# Editing a nanobody against a Caudoviricetes peptidase

Target, a Caudoviricetes peptidase or one domain of it: MRKLEIESLEELEAIFREKTVDMTDNIREGIEEAMKNKKKTAILFEIFMDGMDTSFEISLASKEWITALENCLKHYGEWEMSDEAIDTYLLIKELKSKKL

Starting nanobody: EVQLVESGGGLVQAGGSLRLSCAASGFTFRVLEMTWYRQAPGKEREWVAAITSGGRTNYADSVKGRFTISRDNSKNTVYLQMNSLKPEDTAVYYCNVTTDFIDGFHAEYWGQGTQVTVSS

Computed backbone of the complex, before any changes:
């Protein structure tokens, strides 16, 4: 789970829309961890925002994991990151095999 | 500013009742679900009950028939009516609010908790 310090929700939205390698790695790794621990939700980020006394979490429900990993796979392909693409593909294959 | 304020905890004898409240305010994103969790000393946090924005409820088996979750749409407040309380219900009760976020992600917010103690 990645910890982020931000000044505003606008900043958080911009980080998510940027689609960086670091962001893509954190999403893939967070889903993989949730799969290993047999969770129904992946907790991906803990957010510490200026002016709040408590942190909050960004999460992804298991029904969204295949779609999210497919997006990760697309980005790794565009960046020519073959090892990460293979790892992501294998996670997708594992999730799809459990439906049968 | 996002705020979650739990209240209504206290000390009660076994067989008694308590009503917990969670007042939620300051959310930019749409609230999808409000949930009660509890954590007894030395144990992991346990899911108790949830209510969706549309009013659908769900309960843990250990509390079905004894606890009722409800929502006051006018106050953005969720309640947990706890009846037939047992010593094993002793815990800190936490409110959790789930909102939408961008691209299918959710944001989850936690209250500070309210203590419920059930004496035998």
């Amino acid at each position: 789970m990645r910890k982020l310090e931000i000044e505003s929700l606008e900043e958080l939205e911009a980080i998510f829309r940027e689609k960086t390698v670091d962001m893509t790695d954190n999403i893939r790794e967070g889903i993989e961890e949730a799969m290993k621990n047999k969770k129904k939700t992946a907790i991906l980020f803990e957010i510490f925002m200026d002016g709040m006394d408590t942190s909050f979490e960004i999460s992804l429900a298991s029904k969204e994991w295949i779609t999210a990993l497919e997006n990760c796979l697309k980005h790794y392909g565009e960046w020519e990151m073959s090892d990460e693409a293979i790892d992501t593909y294998l996670l997708i294959k594992e999730l799809k095999s459990k439906k049968l | 500013e996002v705020q979650l304020v739990e209240s209504g905890g206290g000390l009660v004898q076994a067989g008694g009742s308590l009503r917990l409240s969670c007042a939620a305010s300051g959310f930019t994103f749409r609230v999808l679900e409000m949930t009660w969790y509890r954590q007894a000393p030395g144990k992991e946090r346990e899911w108790v009950a949830a209510i969706t924005s549309g009013g659908r409820t769900n309960y843990a088996d250990s509390v079905k028939g004894r606890f009722t979750i409800s929502r006051d749409n006018s106050k953005n407040t969720v309640y947990l009516q706890m009846n037939s309380l047992k010593p094993e219900d002793t815990a800190v009760y936490y409110c959790n609010v789930t909102t939408d976020f961008i691209d299918g992600f959710h944001a989850e917010y936690w209250g500070q908790g309210t203590q419920v103690t059930v004496s035998s």

The site combined target helices carrying Leu9, Leu12, Glu13, Phe16 and Arg17 with a strand running from Phe56 to Ala61. The nanobody reached it mainly through CDR3: Phe101 and Phe105 lay against hydrophobic side chains, Asp103 formed a salt bridge with target Lys19, and His106 and Glu108 paired backbone to backbone with the strand.

All structures and binding effects here came from computation, not experiment. Numbering is sequential along each chain, with no antibody scheme. Each candidate was compared with the template, the best design up to that point.

## I102Y + H106Y

Computed binding went down with I102Y + H106Y. Binder Tyr102 traded packing on target Phe16 and Arg17 for a hydrogen bond to Arg17. Tyr106 kept its backbone bond and added contacts, including a hydrogen bond to target Thr41, but binder Ala107 left target Phe56. Either edit could have been responsible.

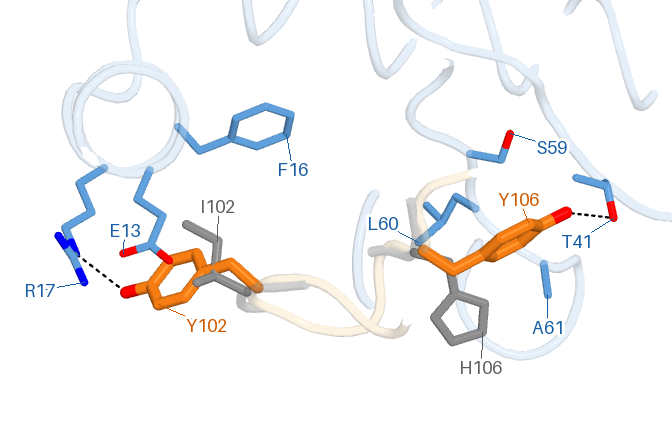
I102Y + H106Y near target Phe16, Arg17, Thr41 and Ser59, with old side chains gray, new ones orange and target residues blue. These views use one predicted model apiece and draw its polar contacts as dashes; the description keeps to bonds found in a majority of the models.

## F101N

F101N sent computed binding sharply down. The binder's ring had rested on target Leu12, Glu13, Phe16 and Ile58, and with Asn no reliable pose emerged. A small polar amide was probably a poor cover for this greasy patch.

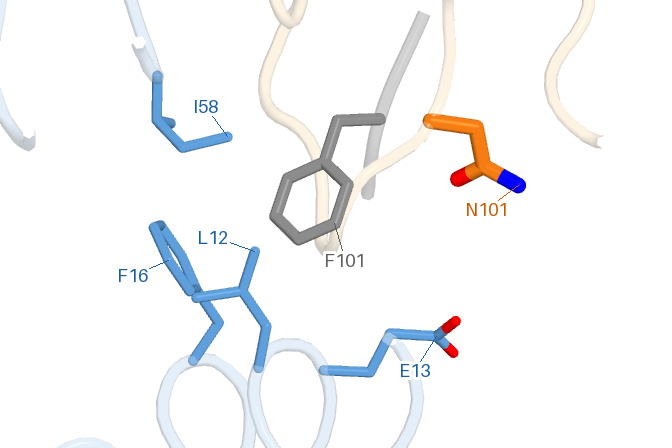
F101N overlaid near target Leu12, Glu13, Phe16 and Ile58.

## F101M

With F101M, computed binding dropped. Met still touched target Leu12, Phe16 and Ile58 but missed Glu13. Hydrophobicity seemed to preserve the pose, while a flexible chain fitted less well than a flat ring.

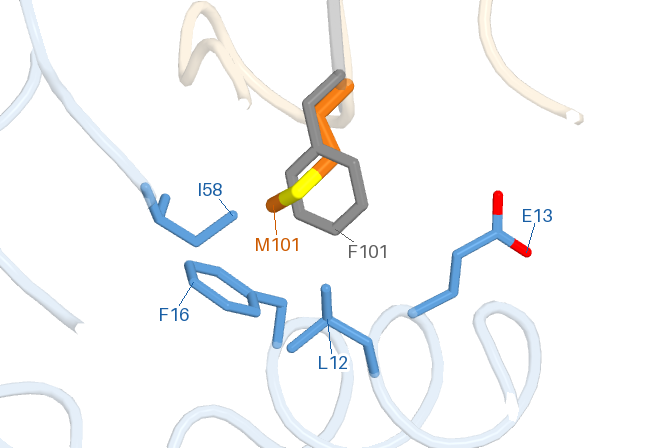
F101M beside target Leu12, Glu13, Phe16 and Ile58.

## E108N + Y109N

E108N + Y109N left computed binding about level, and the template stayed. Binder Asn108 kept the hydrogen bonds to target Glu57 and Ser59 while removing a negative charge near Glu57. Asn109 only grazed target Phe56, whereas Tyr had covered it and Met52. A gain and a loss may have cancelled.

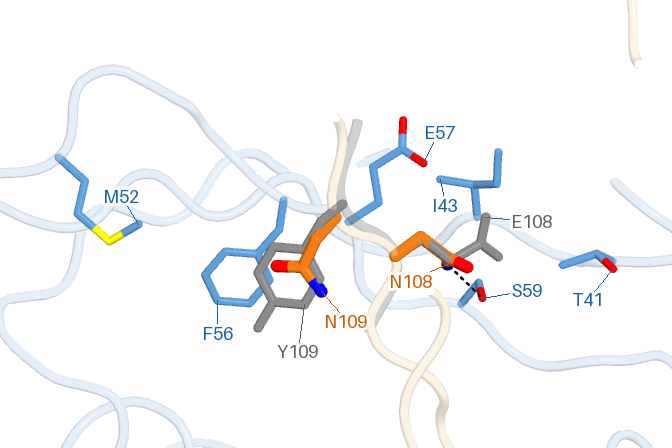
E108N + Y109N with target Met52, Phe56, Glu57 and Ser59.

## A107S

The A107S candidate came out lower in computed binding. Ser touched target Phe56 as Ala had, though binder Phe101 lost target Glu13. A hydroxyl against a nonpolar surface probably gave up water without finding a new partner.

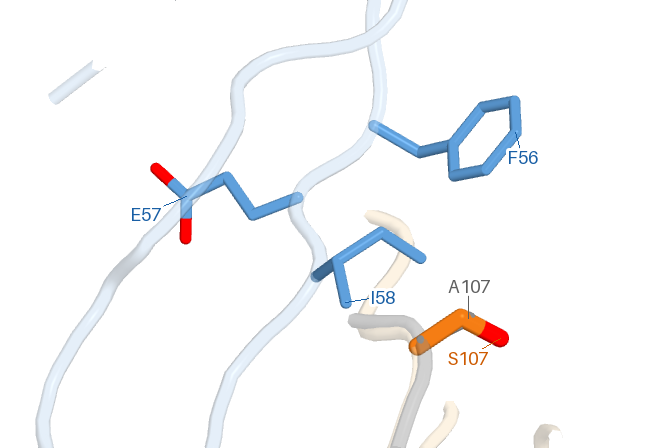
A107S beside target Phe56, Glu57 and Ile58.

## F105L + A107Y

Computed binding fell for F105L + A107Y. The pose shifted, and binder Leu105 lay on target Leu60, Thr67 and Ala68, away from most of Phe105's partners. Tyr107 left target Phe56 for Phe16, Ile58 and Leu60. The new ring thus occupied part of the old ring's place, apparently without making up for the rearrangement.

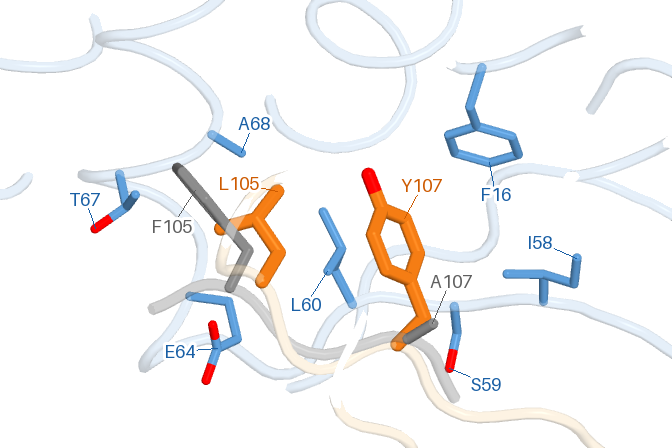
F105L + A107Y overlaid near target Phe16, Ile58, Leu60, Thr67 and Ala68.

## I102R

I102R made little difference to computed binding and was not kept. Arg still packed on target Phe16, but sat near the like charge of Arg17, which Ile had packed against. Its long, flexible chain may have kept the charged tip in water.

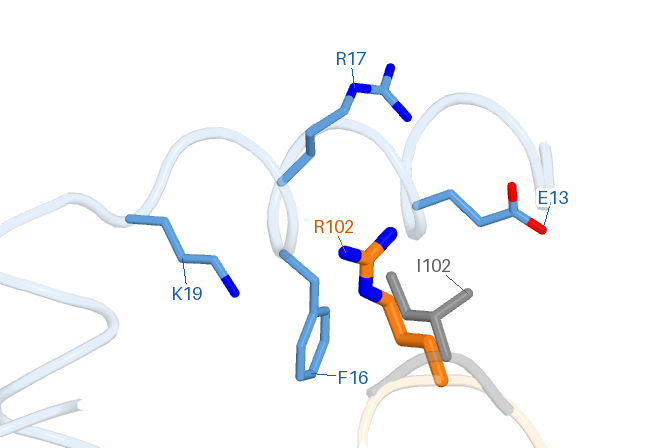
I102R among target Glu13, Phe16, Arg17 and Lys19.

## F105H

A steep fall in computed binding followed F105H. Binder Phe105 had nestled among target Phe16, Ile27, Leu44, Ile58 and Leu60, whereas the His candidate could not be placed with confidence. This pocket probably had little to offer a smaller ring with polar nitrogens.

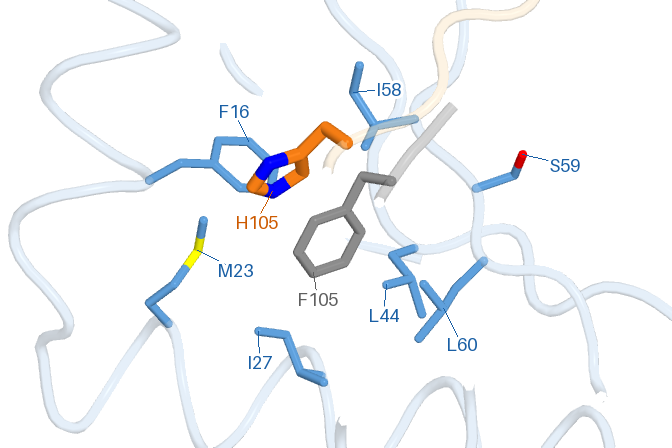
F105H overlaid near target Phe16, Ile27, Leu44, Ile58 and Leu60.

## H106N

H106N raised computed binding and became the template. Asn kept the backbone bond to target Ser59, and binder Trp110, in the framework, gained a hydrogen bond to target Glu57. The benefit may have been indirect, since Asn itself added no contact.

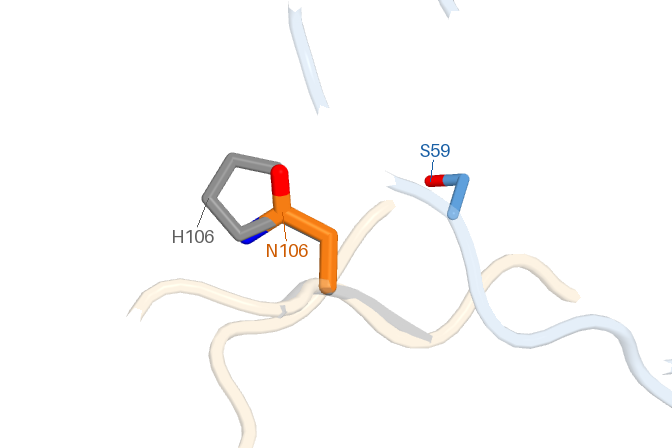
H106N next to target Ser59.

## N106L

Computed binding went down after N106L. The backbone bond to target Ser59 survived. Elsewhere, binder Trp110 gained a backbone bond to target Thr54, while binder Thr28 lost target Leu9. These contacts did not clearly explain the drop, though a small polar residue may suit the position better.

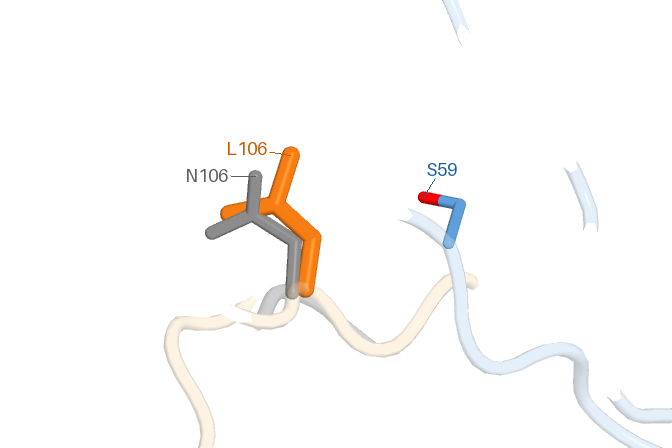
N106L next to target Ser59.

## A107R

A107R cut computed binding drastically. Ala had sat against target Phe56, and with Arg no dependable pose was found. A long, charged side chain probably could not be accommodated on that hydrophobic face.

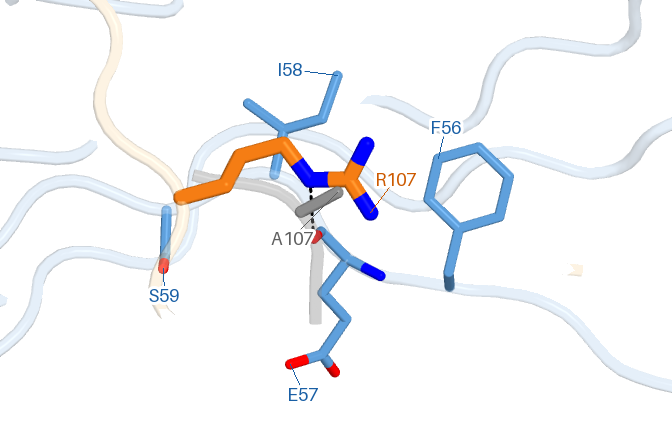
A107R near target Phe56, Glu57, Ile58 and Ser59.

## E108Q

With E108Q, computed binding went up, and the edit joined H106N in the template. Gln retained the backbone bond to target Glu57 and the hydrogen bond to Ser59. Being neutral but similar in shape to Glu, it most likely helped by ending the repulsion with Glu57.

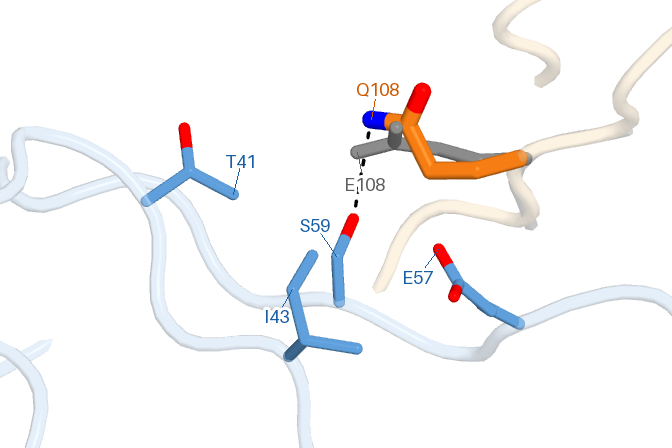
E108Q with target Thr41, Ile43, Glu57 and Ser59.

## F29Y + A107L

F29Y + A107L lifted computed binding, and both edits were carried forward. In CDR1, Tyr29 stayed on target Leu9 and added a hydrogen bond to Glu13. Binder Leu107 reached beyond target Phe56 to Ile58, which binder Phe101 gave up. Both changes looked chemically suitable, but neither was tested alone.

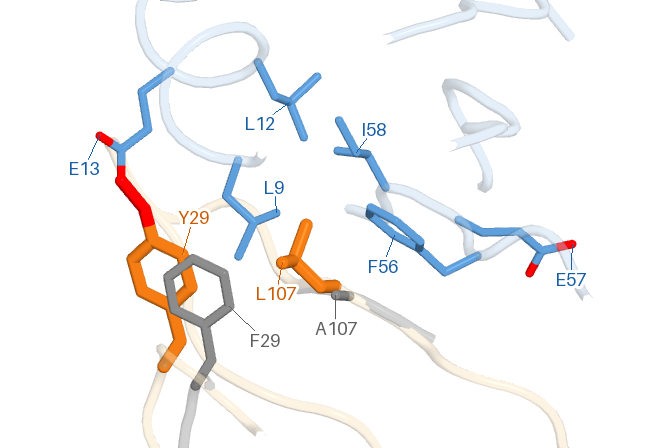
F29Y + A107L with target Leu9, Glu13, Phe56 and Ile58.

## I102A + L107K

Computed binding plunged with I102A + L107K. Binder Ile102 had been packing on target Glu13 and Arg17, but Ala held no lasting contact. Lys107 kept target Phe56 and lost Ile58. Charge at 107 was a plausible cause, given the Arg result, although the shortened 102 could also have contributed.

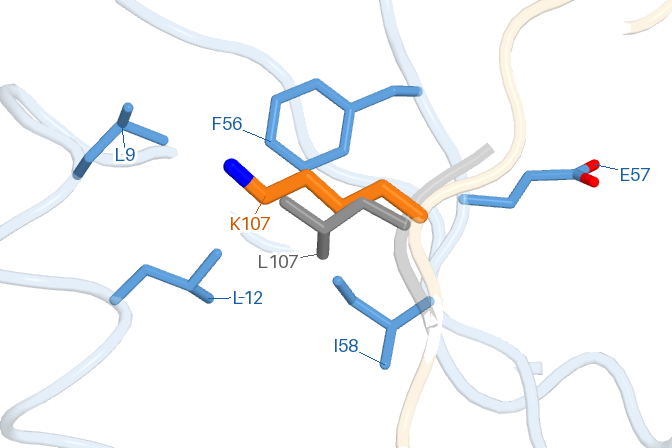
L107K near target Leu12, Phe56 and Ile58.

## F105W

For F105W, computed binding was far lower. Trp kept target Phe16, Ile27 and Leu60 and reached Ala68, but lost Leu44 and Ile58. The larger ring apparently could not seat itself as Phe had, so aromatic character alone was not enough.

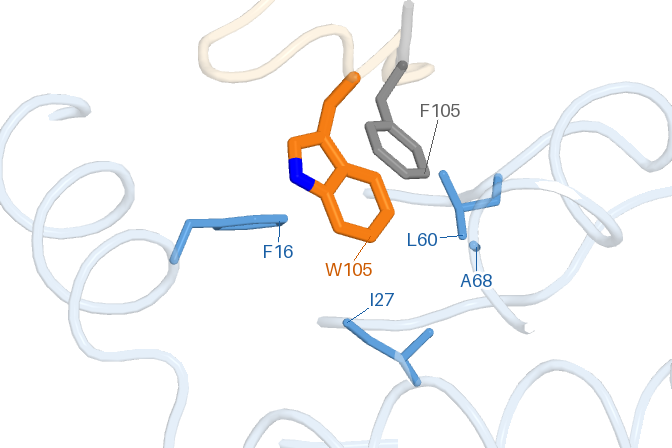
F105W overlaid near target Phe16, Ile27, Leu60 and Ala68.

## Q108N

Computed binding held roughly steady with Q108N, so Gln stayed. The shorter Asn stopped packing on target Ser59 but preserved the hydrogen bonds to it and Glu57. Neutrality seemed to matter more here than length.

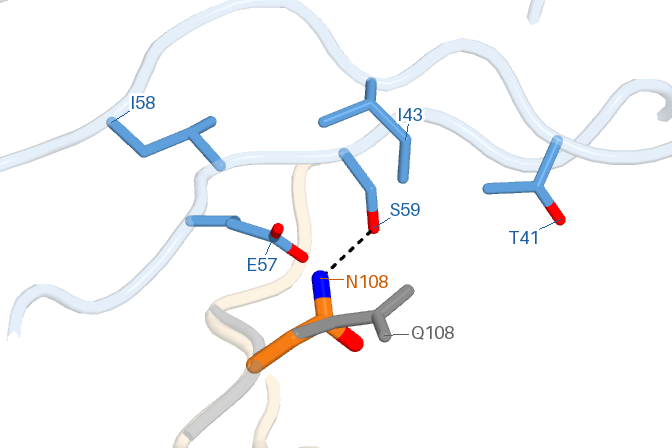
Q108N beside target Glu57, Ile58 and Ser59.

## L107Y

L107Y brought computed binding down a long way. Tyr added target Leu9 and Leu12 to Phe56 and Ile58. However, binder Thr28 and Tyr29 lost target Leu9, and binder Phe101 lost Leu12. The bulky ring seemed to win its contacts by displacing its neighbors.

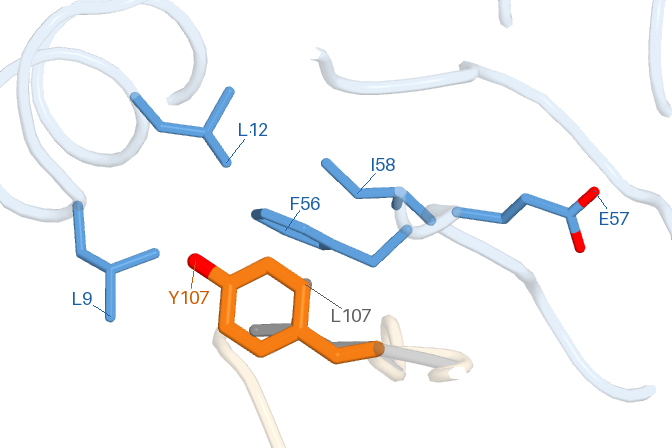
L107Y among target Leu9, Leu12, Phe56 and Ile58.

## F101N on the updated template

On this template, F101N again lowered computed binding steeply. Phe had covered target Leu12, Glu13 and Phe16, while Asn kept no stable contact. The pose moved, CDR1 left target Leu9, and binder Tyr109 left target Met52. The accumulated edits evidently could not replace this anchor.

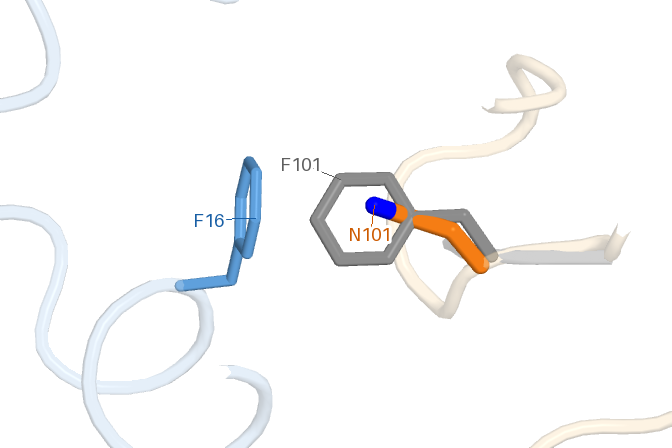
F101N overlaid near target Phe16.

## The resulting design and what the target wants

The best design carried F29Y + H106N + A107L + E108Q. Its computed binding was far above the start's, and its interface was predicted with confidence.

Final nanobody: EVQLVESGGGLVQAGGSLRLSCAASGFTYRVLEMTWYRQAPGKEREWVAAITSGGRTNYADSVKGRFTISRDNSKNTVYLQMNSLKPEDTAVYYCNVTTDFIDGFNLQYWGQGTQVTVSS

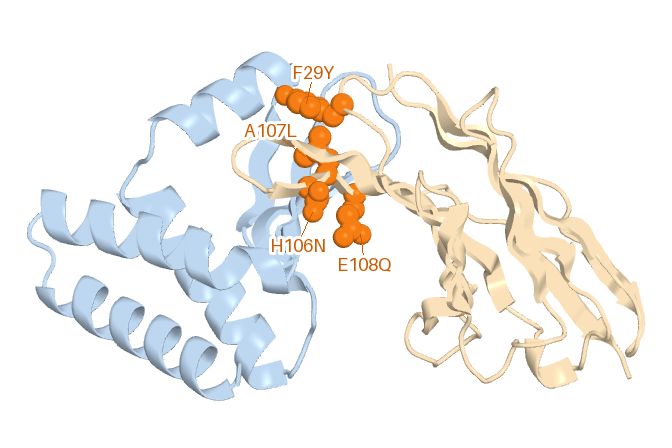
The final complex, with the target pale blue, the binder pale orange and the changed side chains as orange spheres.

The predictions favored Phe at binder positions 101 and 105, one on target Leu12 and Phe16, the other in the pocket lined by Ile27, Leu44, Ile58 and Leu60. Along the strand, they favored backbone pairing with small, polar Asn at 106 and a neutral amide at 108, beside target Glu57.

At binder 107, a modest aliphatic side chain suited target Phe56 and Ile58, though Leu's gain was shared with Tyr29 and its hydrogen bond to target Glu13. Position 102 tolerated Ile or Arg. Binder Tyr109 and the Asp103 salt bridge stayed in place but were never tested alone.

The predictions argued against polar replacements for either Phe, Met at 101, Trp at 105, Leu at 106, polar, charged or bulky aromatic residues at 107, and a negative charge at 108.